# Fitting an antibody to a bacterial DUF1905 domain

The antibody Fv studied here covers a patch of loops and strands on a bacterial DUF1905 domain-containing protein, where exposed aromatic rings and prolines lie beside charged side chains. All structures and binding outcomes below are computed, not measured.

Target: MEWVFDGEIFEWRGPAPFFFVAMPESDSAELKDEARSLIYWGQIPVHVVIGDTAFRTALFPKNGRYLVPLKDAVRSAAGIGEGDLITVALRPAWPSDDAPG

Starting antibody: VH: EVQLVESGPALVKPTQTLTLTCSFSGFSLSTSALNASWIRQPPGKALEWLALILDYEGKQYITYSSSLKTRLTISKDTSKSQVVLTMTNMDPVDTATYYCARIPGFNPFSAAAFPLWGRGTLVTVSS VL: QPVLTQPPSASGTPGQRVTISCSGSSSNIGSNDVSWYQQVPGTAPKLLIYGSNYRPSGVPDRFSGSKSATSASLAISGLQSEDEADYYCAAWNDDSDNPVVFGGGTKLTVL

Co-folded model of the target and the binder:
């Protein structure tokens, strides 16, 4: 199952400058229910695609939404940055995805 | 299992410099493993945050409590798996239990959620 | 003055539900999730709640957290004698020179 949504990249300046795009609240609730067995410390491992850039990360729950962290390597590869409106596709990283027979 | 142990002098005279060491054990020697915060607690009083140090994406980020900023220095000694806090010009009001706490690798975005703390070390500043 | 305000004390009898409030501002609880810590006297704080309402592994489900606007609440249902401790809320504070803020603590007494 795959979720596709648009979002604006924002910076959260915590202990370091972190960049995120937020999953809509309804999509976040659906993902939480579907991927409940994957939740570890509140996070969900996912495969993400933005444009032609694919990467793996963990989603961070905040205020009823899952945040997609966008590390420097991903932002550089996809040519994206703070304030950009992007289209994100993601799916849970199920253990079966990592075990090619 | 990862463990943190604070060490330093139990007694310090006024005006002296305090050096505290947070030693990490049971973990890989990566620099991100040594991301840490220092918190103190005067006897019978509330927790007070002092400083944090974080390596993230090839850069080091350091933040100090503004009221103590001129007196604090935090650093990592990766060769010894330690985080070091130095606090200058100690005063009797600085008497407290000093804790180090790990900033977690699997939850790096929860800035005030410290899942792993040392036992603390009591530092008494004589009058 | 602590940036996050908690009642200095709370009490209950075994089996009761007790809540502990934490009042902040738009720059801390309004913008960021809340953590809760339990501290048994003479020991280090233990993380009870992170992300406002998530429990670390090993924390009983009778502990729950919530937040609304600029306030947060820790609820303890089925109160037990071992719950007697100090409780602290904590959050990141966006507009402060002191970006990690703790509440003043609440001493919970089990009667």

Numbering runs sequentially along each chain. Antibody residues are labelled heavy-chain or light-chain, and the partners they contact belong to the target. Each round mutates the incumbent, the best design so far.

## Round 1

Light-chain Asp33Val replaces a CDR-L1 acid that grazes target Pro61, Lys62 and Asn63. Predicted binding is essentially unchanged, so the starting design stays. Valine only brushes Pro61, apparently too lightly to matter here.

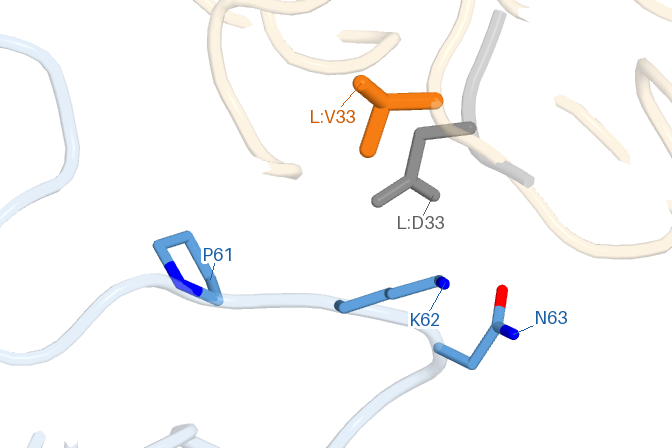
Light-chain Asp33Val, old side chain gray and new orange, beside target Pro61, Lys62 and Asn63 in blue. In every panel, a dashed line is a polar contact in that particular model; the discussion ignores those that don't recur across predictions.

## Round 2

This round combines heavy-chain Glu57Arg/Ser110Asp with light-chain Asp33Glu/Tyr54Phe. Heavy-chain Glu57 lies against Lys71 and Asp72, hydrogen-bonding to the latter's backbone, while Ser110 has no lasting partner. Light-chain Asp33 skims Pro61 through Asn63, and Tyr54 rests on Gly42 and Pro61.

The set is expected to hurt badly and is discarded. The antibody cannot be placed reliably on the target, and no single mutation can be blamed.

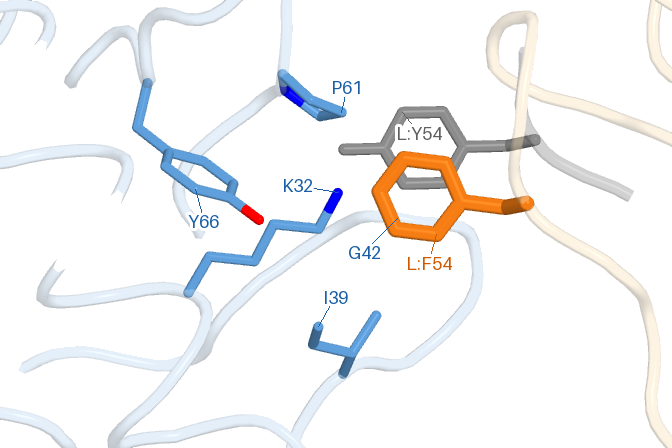
Light-chain Tyr54Phe with target Lys32, Ile39, Gly42, Pro61 and Tyr66.

## Round 3

Light-chain Tyr54Phe alone removes the hydroxyl from the CDR-L2 ring covering Gly42 and Pro61. It is level by the score and is not adopted. Phenylalanine keeps both contacts, suggesting that the hydroxyl is dispensable in this setting.

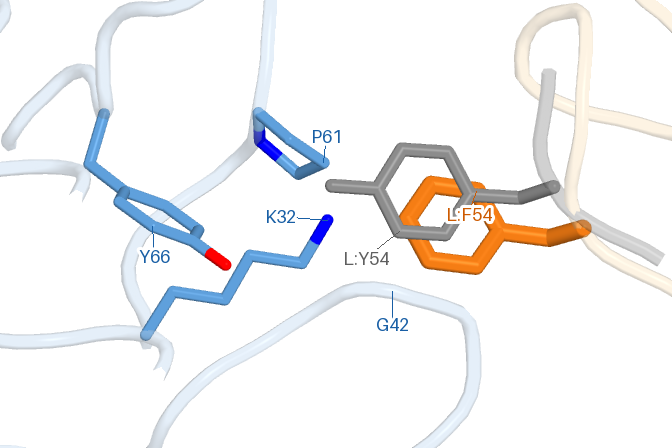
Light-chain Tyr54Phe near target Lys32, Gly42, Pro61 and Tyr66.

## Round 4

Heavy-chain Leu54Met alters a CDR-H2 residue touching Pro15 and Ala16. No real change in binding is predicted, and leucine stays. Methionine keeps Pro15 and trades Ala16 for Phe18, probably an even exchange of nonpolar contact.

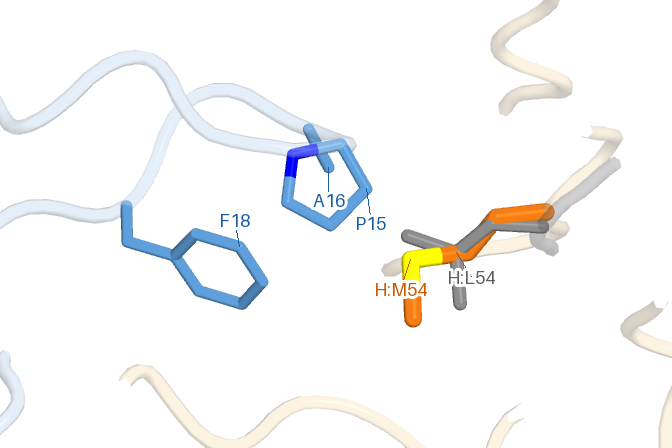
Heavy-chain Leu54Met with target Pro15, Ala16 and Phe18.

## Round 5

Next comes heavy-chain Leu52Phe/Glu57Lys/Phe106Ser/Asn107Gln. Leu52 touches Pro15, and Glu57 meets Lys71 and Asp72. In CDR-H3, Phe106 grazes Gln43, while Asn107 skims Trp41, Gln43 and Phe60.

The combination is predicted to weaken binding sharply and is dropped. Heavy-chain Phe52 keeps Pro15, Ser106 brushes Phe18, and Gln107 reaches Phe60. Heavy-chain Lys57 forms a salt bridge with Asp72, but loses the backbone bond and approaches positive Arg75. Repulsion may contribute, as it might with arginine in round 2, though neither round isolates this position.

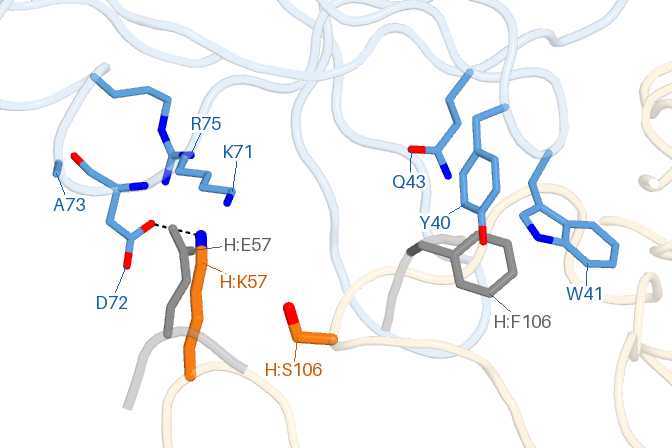
Heavy-chain Glu57Lys/Phe106Ser with target Trp41, Gln43, Lys71, Asp72 and Arg75.

## Round 6

Light-chain Asp33Thr puts a small, neutral polar residue at the fringe of Pro61, Lys62 and Asn63. The expected effect is negligible, and the incumbent stands. Threonine finds no stable partner, implying that the aspartate's faint contacts contribute little.

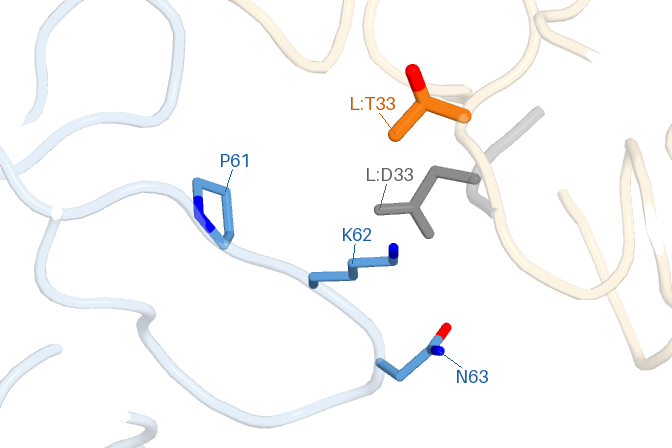
Light-chain Asp33Thr beside target Pro61, Lys62 and Asn63.

## Round 7

Heavy-chain Tyr61Val removes a CDR-H2 ring lying on Ala16 and Pro17. The variant is inferior by the score and is set aside. Valine touches Pro15 and Ala16 but misses Pro17. Aromatic faces pack well against proline, so that loss is a plausible cause.

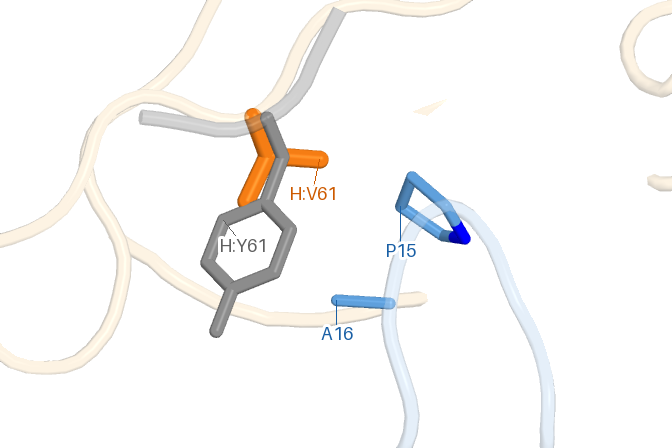
Heavy-chain Tyr61Val with target Pro15 and Ala16, the old antibody overlaid on the new pose.

## Round 8

Light-chain Ser31Thr adds a methyl group to a CDR-L1 residue just within reach of Lys62 and Asn63. Predicted binding holds steady, so serine remains. The threonine's backbone hydrogen-bonds to Lys62 without evident benefit.

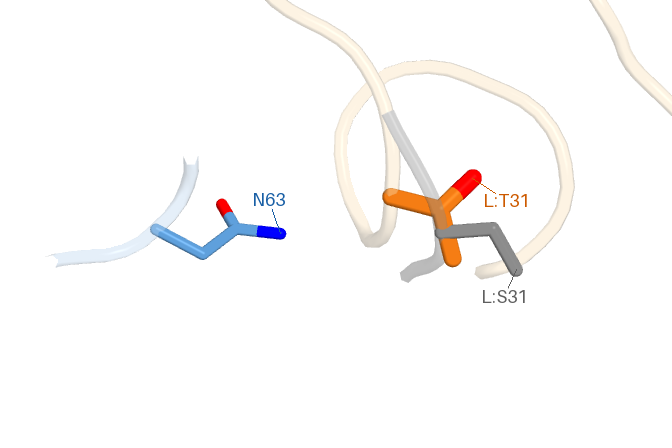
Light-chain Ser31Thr near target Asn63.

## Round 9

Heavy-chain Gln60Glu/Phe109Pro/Ala111Leu comes together with light-chain Asn53Asp. In heavy-chain CDR-H3, Phe109 contacts Phe60, and Ala111 touches Trp12 and Pro15. Neither heavy-chain Gln60 nor light-chain Asn53 has a consistent partner.

This design is predicted to strengthen binding and becomes the incumbent, carrying all four mutations forward. Heavy-chain Leu111 spans Trp12, Pro15 and Phe60, while Pro109 settles on Phe18. Neighbouring heavy-chain Pro108 now meets Pro69 and bonds through its backbone to Gln43. Neither new acid makes steady contact. A better nonpolar fit of CDR-H3 is a likely explanation, but the credit belongs to the set.

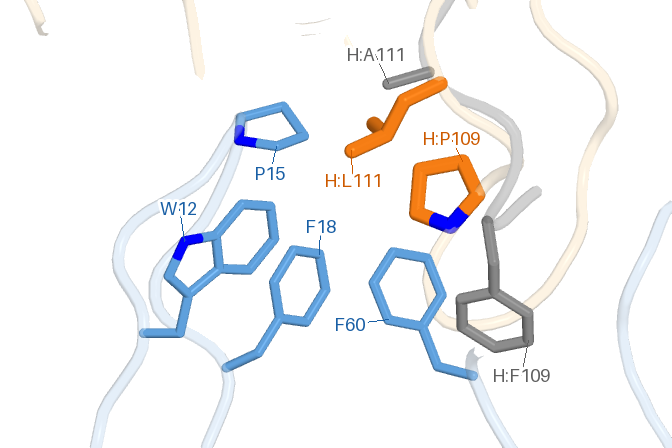
Heavy-chain Phe109Pro/Ala111Leu with target Trp12, Pro15, Phe18 and Phe60, the old antibody overlaid on the new pose.

## Round 10

Light-chain Asp94Gly removes a CDR-L3 side chain that forms a salt bridge with Lys62. The mutation is expected to hurt, and aspartate is retained. Glycine loses touch with the target, and the backbone bond between light-chain Ser31 and target Asn63 also disappears. The charge pair probably helps anchor this edge.

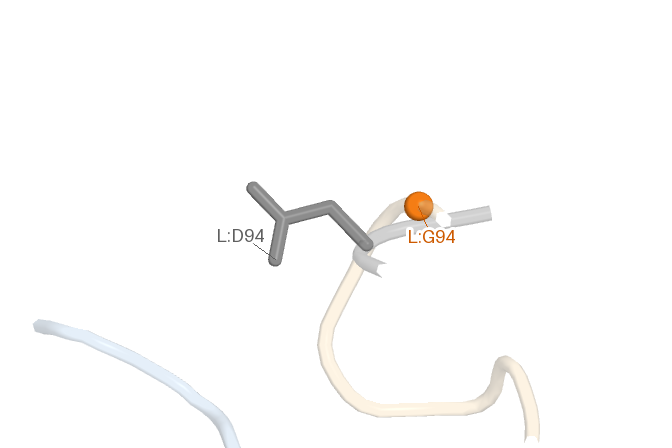
Light-chain Asp94Gly, the old antibody overlaid on the new pose, with no target residue close enough to draw.

## Round 11

Light-chain Asn32Tyr enlarges a CDR-L1 residue that now only brushes Lys62. Binding is predicted to weaken, so the incumbent holds. Yet tyrosine lies against Trp12 and Lys62 and hydrogen-bonds to Trp12. These added contacts do not explain the decline.

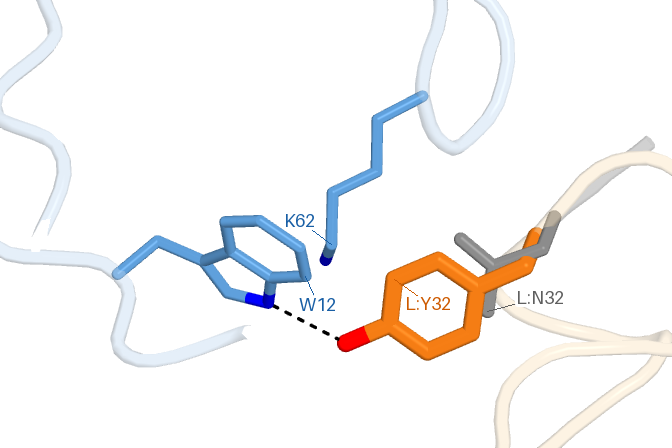
Light-chain Asn32Tyr with target Trp12 and Lys62.

## Round 12

Heavy-chain Tyr61Leu swaps the ring on Ala16 and Pro17 for an aliphatic side chain. Far inferior by the score, it is rejected. Leucine reaches Pro15, Ala16 and Phe18 but, like valine, misses Pro17. Nearby, heavy-chain Leu54 loses Pro15 and Tyr56 loses Ala16, suggesting that the ring also helps seat CDR-H2.

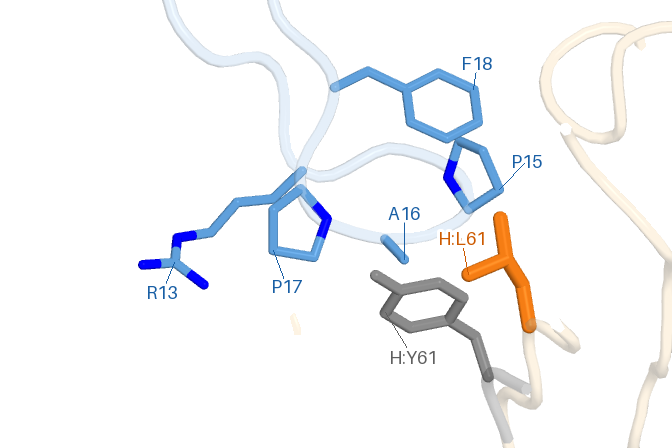
Heavy-chain Tyr61Leu with target Arg13, Pro15, Ala16, Pro17 and Phe18.

## Round 13

Light-chain Asp33Val returns, now in an incumbent whose aspartate grazes only Pro61. This time it is expected to help, and it is kept. Valine sits firmly against the proline, a suitable nonpolar partner. The round 9 mutations may have shifted the fit enough to reward a substitution that was neutral before.

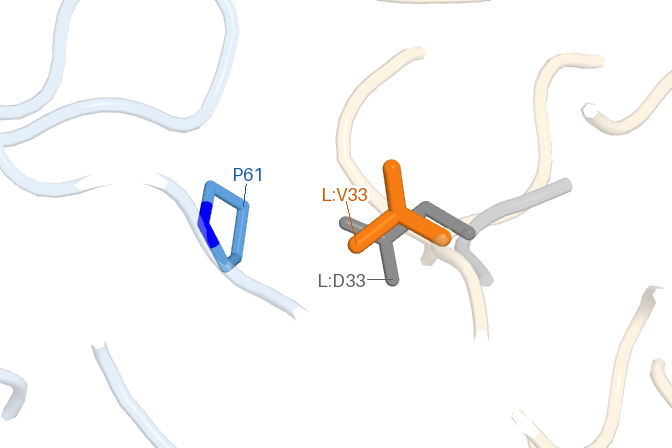
Light-chain Asp33Val beside target Pro61.

## Round 14

Heavy-chain Tyr61Thr/Leu111Ser is paired with light-chain Ser31Thr/Tyr50Leu. Heavy-chain Tyr61 covers Ala16 and Pro17, and Leu111 contacts Trp12, Pro15 and Phe60. Light-chain Ser31 hydrogen-bonds to Asn63, while framework Tyr50 rests on Trp41 and Gly42.

The group is predicted to weaken binding and is not kept. Heavy-chain Thr61 retains only Ala16, and Ser111 loses its partners. Light-chain Leu50 holds only Trp41, while Thr31 keeps a backbone bond with Asn63 and adds a bond to Lys62. Lost packing probably outweighs the gains, though individual costs cannot be separated.

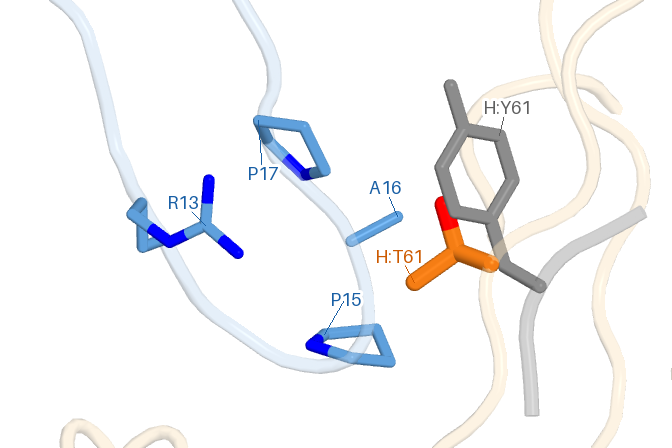
Heavy-chain Tyr61Thr with target Arg13, Pro15, Ala16 and Pro17.

## Round 15

Heavy-chain Phe106Asp replaces a CDR-H3 ring now lying against Tyr40 and Trp41. The variant is superior by the score and becomes the incumbent. Aspartate gives up that packing, and its backbone hydrogen-bonds to Lys71. The loop may sit better this way, with negative charge suiting the nearby lysine, although no salt bridge appears.

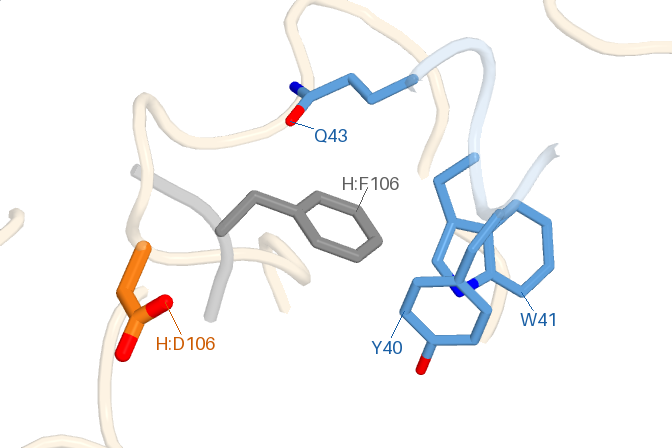
Heavy-chain Phe106Asp with target Tyr40, Trp41 and Gln43.

## The resulting antibody

The best design carries heavy-chain Gln60Glu/Phe106Asp/Phe109Pro/Ala111Leu and light-chain Asp33Val/Asn53Asp. It is far superior to the start by the score, and its interface is modelled with confidence.

Final antibody: VH: EVQLVESGPALVKPTQTLTLTCSFSGFSLSTSALNASWIRQPPGKALEWLALILDYEGKEYITYSSSLKTRLTISKDTSKSQVVLTMTNMDPVDTATYYCARIPGDNPPSLAAFPLWGRGTLVTVSS VL: QPVLTQPPSASGTPGQRVTISCSGSSSNIGSNVVSWYQQVPGTAPKLLIYGSDYRPSGVPDRFSGSKSATSASLAISGLQSEDEADYYCAAWNDDSDNPVVFGGGTKLTVL

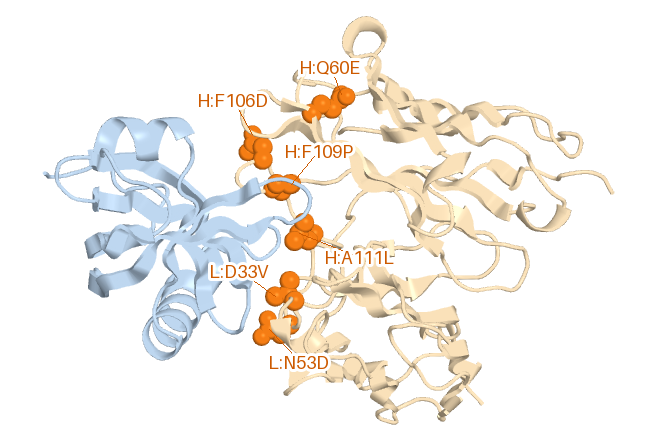
The whole final complex, target pale blue and antibody pale orange, with side chains that differ from the start as orange spheres.

## What this target wants

The predictions favor nonpolar cover for the target's exposed rings. Heavy-chain Leu111 bridges Trp12, Pro15 and Phe60, while heavy-chain Pro108 and Pro109 meet Phe18. Heavy-chain Tyr61 lies on Pro17, where every non-aromatic replacement tried misses the contact. Light-chain Tyr50 covers Trp41, Trp92 covers Trp12 and Pro15, and Val33 suits Pro61 in the later background.

Around this core, the models favor acids near the target's basic residues. Light-chain Asp94 pairs with Lys62, and heavy-chain Glu57 and Asp106 lie by Lys71. Light-chain Asp53 forms salt bridges with Lys32 and Arg36 in the final complex, though it is never tested alone.

The predictions argue against replacing heavy-chain Tyr61 with a smaller residue, stripping the side chain from light-chain Asp94, or placing a bulky tyrosine at light-chain 32. More tentatively, they disfavor positive charge at heavy-chain 57, near target Arg75.